# Nanobody variants against a Eubacteriales DUF1540 domain-containing protein

Target, the DUF1540 domain-containing protein: MIKSNLNCIVSSCAYNNDGYCYASHIKINGYDAINSKDTNCETYVKGSFESLSSKSDEVITNSQNISCSAKNCTYNFYGGCNADHVLISTRDSKCDTFRIKN

Starting nanobody (VHH): EVQLLESGGGEVQPGGSLRLSCAASGFTSSNSVTSWYRQAPGKQREWVSTIYSDGYTEYAESVKGRFTISRDNAKNTLYLQMSSLRAEDTAVYYCAKWDIYYDRDPFFSASWGQGTLVTVKP

Predicted complex (target, then binder):
């Protein structure tokens, strides 16, 4: 069952729970990125989800909650993201969905 | 389809050691991230440790220095060596595998084991 179009497999992040993000908003760096490895999630914080969560405030983050500085990404729409699905992966929290404009 | 089977759980005294195993079968990608999680009664599932496709490891602060994650790629098996066990380590331990595919559009496939119980008696 898909709960969000944003997935993150960076399990060491305090906002991560079961492949989803629970930060109220995330920021993706990579102003001059030309591929995914030049991007990263600035909102990443190493820690435990249990220590940060509030049952009353648990809202799963989706792509509408992304601010993205990667101006070269085809999905960048005025600093937001209009991709159908976003995947944040690897130990460097890179945006795997990044695709350079032609 | 990837299937994960945990084993090695059991009952131990405080200060004791256990080694958990997670055997994977089925198709898997060459770019995978594998993790251990645990769930104590009445609590949310908690991340414990991750090993990335390049071999880099990370640990939750509560287990750092006491637990060691490793894998044997030839056997498709993930391990968690636990030592200096404490009562708060009592939980069902799950392995999870995130297979990343970089074909046309990147995506991942998540696989979870059924869990193995670890009980640390007071």
């Amino acid at each position: 069952m898909i709960k969000s179009n944003l997935n993150c497999i960076v399990s060491s992040c305090a906002y991560n729970n079961d492949g989803y993000c629970y930060a109220s908003h995330i920021k993706i760096n990579g102003y001059d990125a030309i591929n995914s490895k030049d991007t990263n999630c600035e909102t990443y914080v190493k820690g435990s989800f249990e220590s940060l969560s509030s049952k009353s405030d648990e809202v799963i983050t989706n792509s509408q909650n992304i601010s993205c500085s990667a101006k070269n990404c085809t999905y960048n729409f005025y600093g937001g993201c209009n991709a159908d699905h976003v995947l944040i992966s690897t130990r460097d929290s890179k945006c795997d969905t990044f695709r350079i404009k032609n | 389809e990837v299937q994960l089977l945990e084993s090695g759980g059991g009952e131990v005294q405080p200060g004791g050691s256990l080694r958990l195993s997670c055997a994977a079968s089925g198709f898997t990608s060459s770019n995978s991230v594998t993790s251990w999680y645990r769930q104590a009664p009445g609590k949310q599932r908690e991340w414990v440790s991750t090993i990335y496709s390049d071999g880099y490891t990370e640990y939750a602060e509560s287990v750092k220095g006491r637990f060691t994650i490793s894998r044997d790629n030839a056997k498709n098996t993930l391990y968690l060596q636990m030592s200096s066990l404490r009562a708060e380590d009592t939980a069902v331990y799950y392995c999870a595998k995130w297979d990343i595919y970089y074909d046309r559009d990147p995506f991942f496939s998540a696989s979870w084991g059924q869990g193995t119980l670890v009980t640390v008696k007071p």

The site includes a hydrophobic patch at target I9 and L87, covered mainly by the binder's CDR3, which also reaches target D96 and R99. CDR2 gathers around target R91, while the framework meets target S11, S12 and D18 and lies near target K46. Numbering runs sequentially along each chain and follows no antibody scheme.

Nothing here is measured: all structures and binding effects are model predictions. Each variant is built on and compared with the incumbent, the best design so far.

## 1. P106G

P106G is predicted to be a neutral change. In CDR3, proline rests against target D96, which glycine only grazes. The weaker contact appears to cost little in this design, and the incumbent stays.

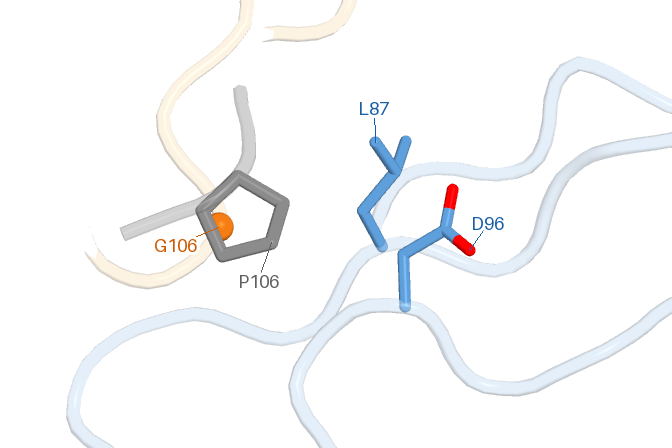
P106G beside target L87 and D96, with the old side chain gray, the new orange and target residues blue. Dashes in these pictures mark polar contacts in a single prediction; the text follows the consensus of the predictions, so the two can differ.

## 2. T50V/Y102W

No effect on affinity is expected from T50V/Y102W. CDR2 position 50 skims target S11 either way, while CDR3 position 102 leaves target D96 for target H85, L87 and T97.

The pose shifts: the hydrogen bond to target S11 passes from binder Y37 to S35, and binder Q44 and W47 meet target E50 and K46. Binder P106 and F108 lose their packing against target D96 and L87, respectively. Gains and losses may cancel, and neither swap is kept.

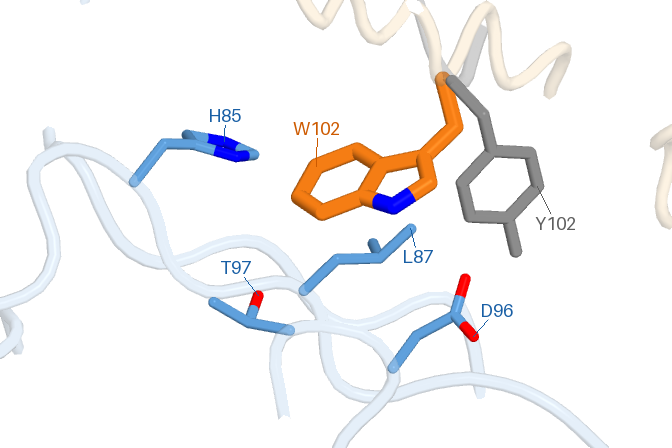
Y102W with target H85, L87, D96 and T97, the old binder overlaid on the new pose.

## 3. Y52E/F107I

Predicted affinity increases with Y52E/F107I. In CDR2, glutamate preserves tyrosine's packing against target T90 and R91, adding a salt bridge to that arginine and a hydrogen bond to its backbone. CDR3 position 107 only brushes target L87, before and after.

Binder E58 trades its hydrogen bond to target S12 for packing and a salt bridge with target K46, and binder Y59 gains a backbone hydrogen bond to that lysine. The contacts point to E52, though this variant cannot separate the swaps. Both carry forward.

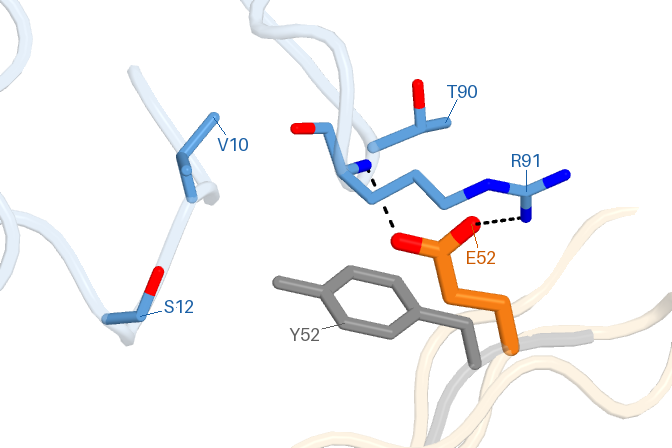
Y52E among target V10, S12, T90 and R91.

## 4. Y56E

Y56E is a predicted setback. The CDR2 tyrosine lies against target R91, as aromatic rings often do with arginine's flat guanidinium group. Glutamate offers a complementary charge, but the complex cannot be placed reliably, so lost ring packing is only a possible cause. Y56 stays.

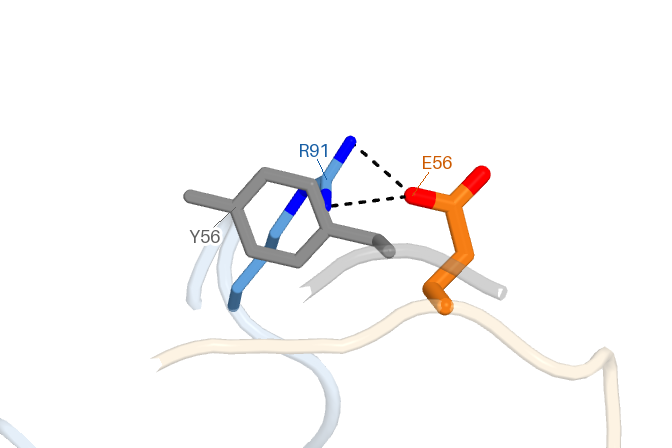
Y56E beside target R91.

## 5. D54Y

The modelled effect of D54Y on affinity is strongly detrimental. The CDR2 aspartate forms a salt bridge with target R91, which neutral tyrosine cannot do. That loss plausibly matters, although no dependable pose emerges to show the new contacts. D54 is retained.

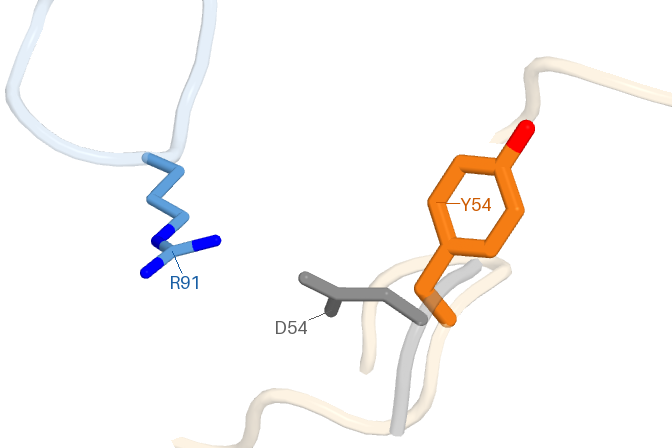
D54Y beside target R91.

## 6. E58D

Computed affinity rises following E58D. Both acids at this CDR2 position form a salt bridge with target K46, but aspartate gives up glutamate's packing against it. A shorter side chain may sacrifice less flexibility in pairing, though the contacts alone do not explain the gain. D58 joins the incumbent.

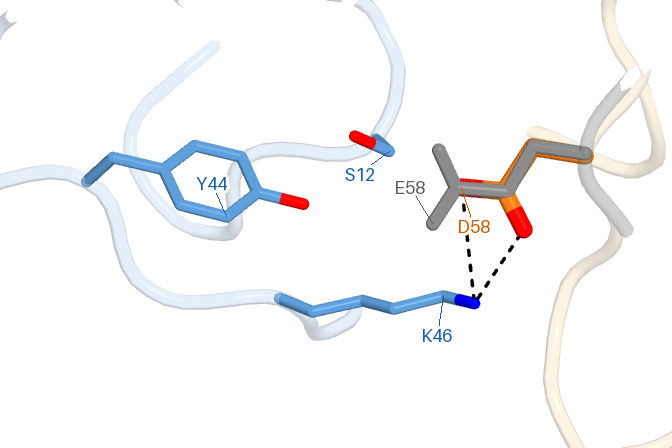
E58D with target S12, Y44 and K46.

## 7. D58Q

D58Q comes out as a setback in the prediction. The neutral amide replaces the salt bridge to target K46 with a hydrogen bond to target S12. Binder V33 and I100 gain packing against target I9 and L87, respectively, while binder F108 loses target I9. Charge pairing seems the better use of position 58, and D58 stays.

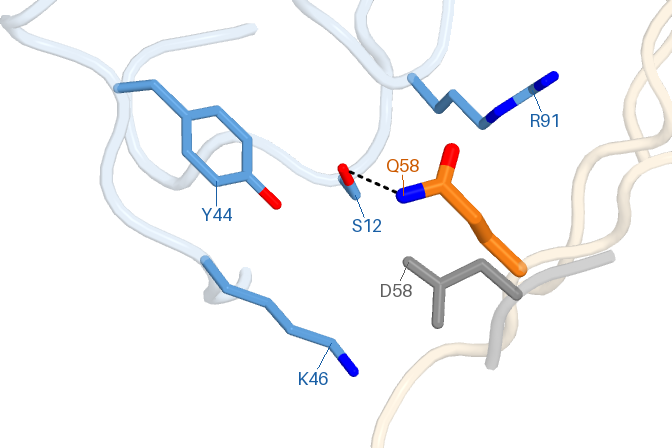
D58Q with target S12, Y44, K46 and R91.

## 8. Y102R

The expected effect of Y102R on affinity is detrimental. The incumbent's CDR3 tyrosine hydrogen-bonds to target K94 and D96 and leans on the latter. Arginine loses these contacts and brings positive charge near target K94. Those costs probably outweigh new packing between binder I100 and target L87. The swap is dropped.

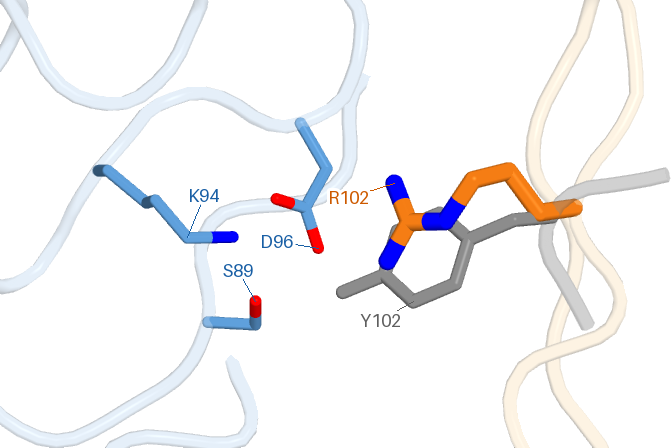
Y102R near target S89, K94 and D96.

## 9. P106G

Against the present incumbent, predicted affinity falls sharply with P106G. Proline now sits against both target D96 and T97, whereas glycine manages only a glancing contact with target L87.

The same swap is neutral in the starting design. With Y52E/E58D/F107I in place, the interface may depend more on proline's packing or its stiffening of CDR3. P106 remains.

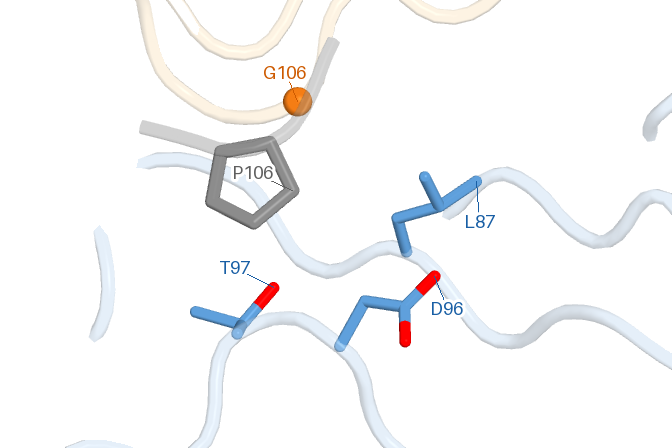
P106G with target L87, D96 and T97.

## 10. F108V

F108V is a predicted improvement. Valine keeps this CDR3 position in contact with target N7, I9 and L87. Binder V33 gains packing against target I9, while binder Y102 loses its hydrogen bond to target K94. The smaller hydrophobic side chain may let neighboring residues settle closer to the patch. V108 carries forward.

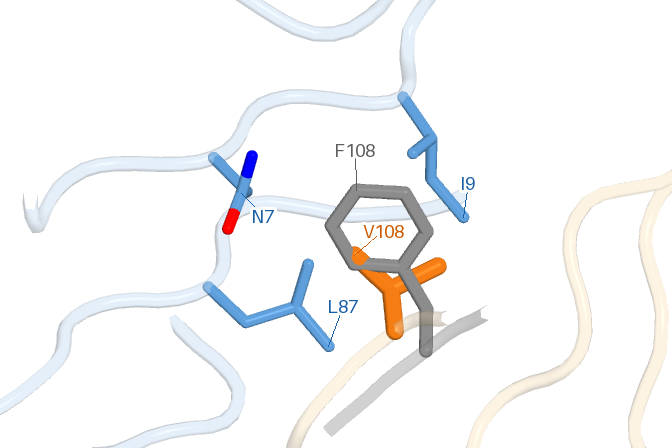
F108V against target N7, I9 and L87.

## 11. D54W

D54W has a detrimental effect on computed affinity. The salt bridge to target R91 disappears, and tryptophan finds no lasting contact. Salt bridges from binder E52 to target R91 and from binder E61 to target K46 also go. Together with D54Y, this suggests that aromatic bulk cannot replace the small acid. The incumbent stands.

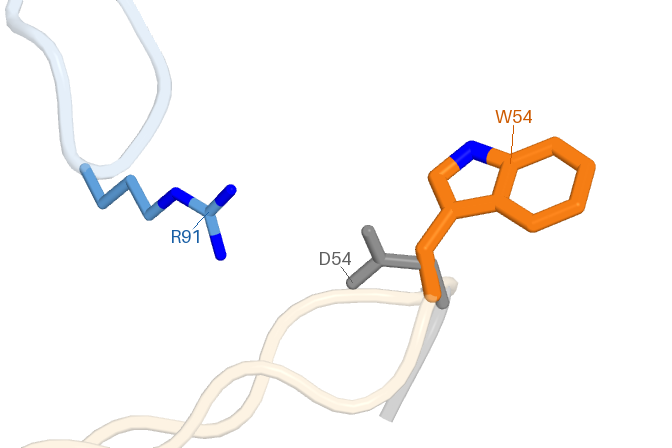
D54W beside target R91.

## 12. R104K

Predicted affinity is maintained following R104K. The CDR3 arginine hardly reaches target R99 in the incumbent, and the lysine variant makes a backbone hydrogen bond to it. The charge is unchanged and the bond apparently adds little, so R104 stays.

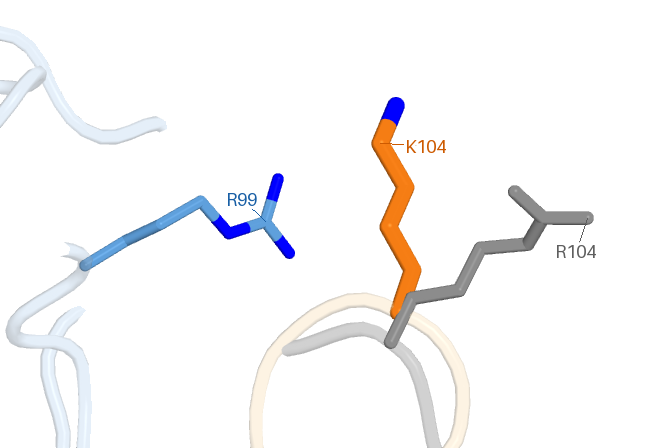
R104K beside target R99.

## 13. Y56L/R104Q

Y56L/R104Q is modelled as a setback. Leucine still lies against target R91, and glutamine, like arginine, only skirts target R99. An aliphatic side chain may suit the target's guanidinium less well than a ring does, but neither swap is tested alone. Both are dropped.

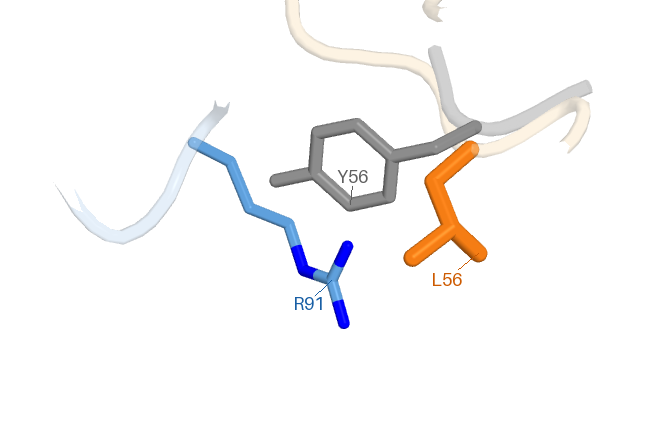
Y56L beside target R91.

## 14. W98H

The predicted effect of W98H on affinity is severely detrimental. This CDR3 tryptophan spans target I9, D18 and G19. Smaller, more polar histidine probably cannot cover the same surface, though its pose is too uncertain to confirm that. W98 is retained.

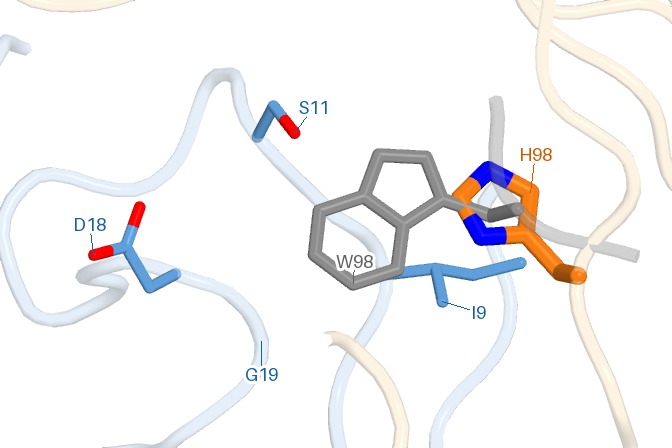
W98H with target I9, S11, D18 and G19.

## 15. R104H

Expected affinity holds steady with R104H. Both side chains make only marginal contact with target R99. As with lysine, the result suggests a tolerant position at the edge of the interface. The incumbent is unchanged.

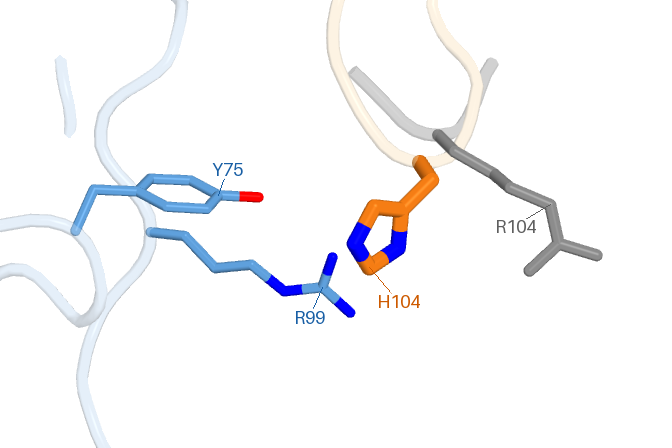
R104H near target Y75 and R99.

## 16. E52Y

E52Y is a large predicted setback. Tyrosine still contacts target T90 and R91 but lacks the salt bridge and the hydrogen bond to that arginine's backbone. Binder E61 also loses its bridge to target K46, and binder V108 its packing against target I9. This reversal isolates position 52, supporting glutamate as the main source of variant 3's gain. E52 stays.

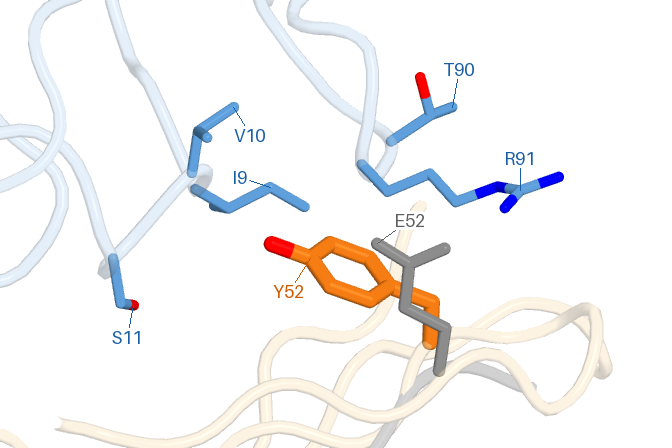
E52Y among target I9, V10, S11, T90 and R91.

## The best design and what the target favors

Best design overall: EVQLLESGGGEVQPGGSLRLSCAASGFTSSNSVTSWYRQAPGKQREWVSTIESDGYTDYAESVKGRFTISRDNAKNTLYLQMSSLRAEDTAVYYCAKWDIYYDRDPIVSASWGQGTLVTVKP

It carries Y52E/E58D/F107I/F108V and ranks far above the start in the predictions, with moderate confidence in its modelled interface.

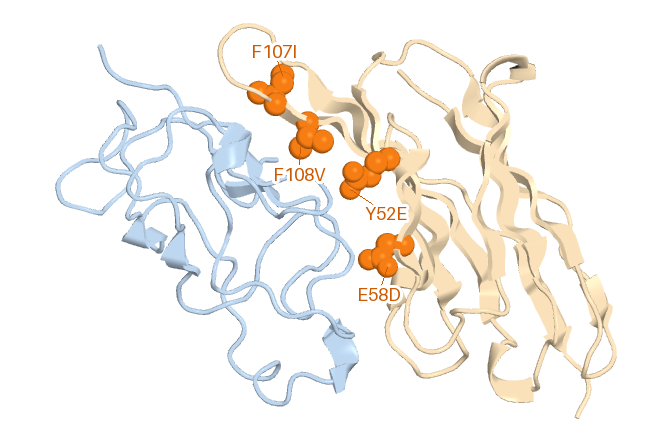
The whole final complex, with the target pale blue, the binder pale orange and side chains that differ from the start as orange spheres.

The predictions favor an acidic CDR2 facing the target's basic residues. Binder E52 and D54 pair with target R91, with aromatic Y56 alongside. Target K46 takes a short acid at binder position 58, supported by framework E61.

In CDR3, they favor broad W98 over target I9, D18 and G19, and compact, hydrophobic V108 against target N7, I9 and L87. Binder Y102 hydrogen-bonds to target D96, and binder P106 covers target L87, D96 and T97. Binder position 104 tolerates lysine or histidine, and I107 has no demonstrated benefit of its own.

Predicted binding suffers with aromatics at binder 52 or 54, an acid at 56, a neutral amide at 58, histidine at 98, or a positive charge at 102 near target K94. Glycine at binder 106 is also best avoided once proline is seated against both target D96 and T97.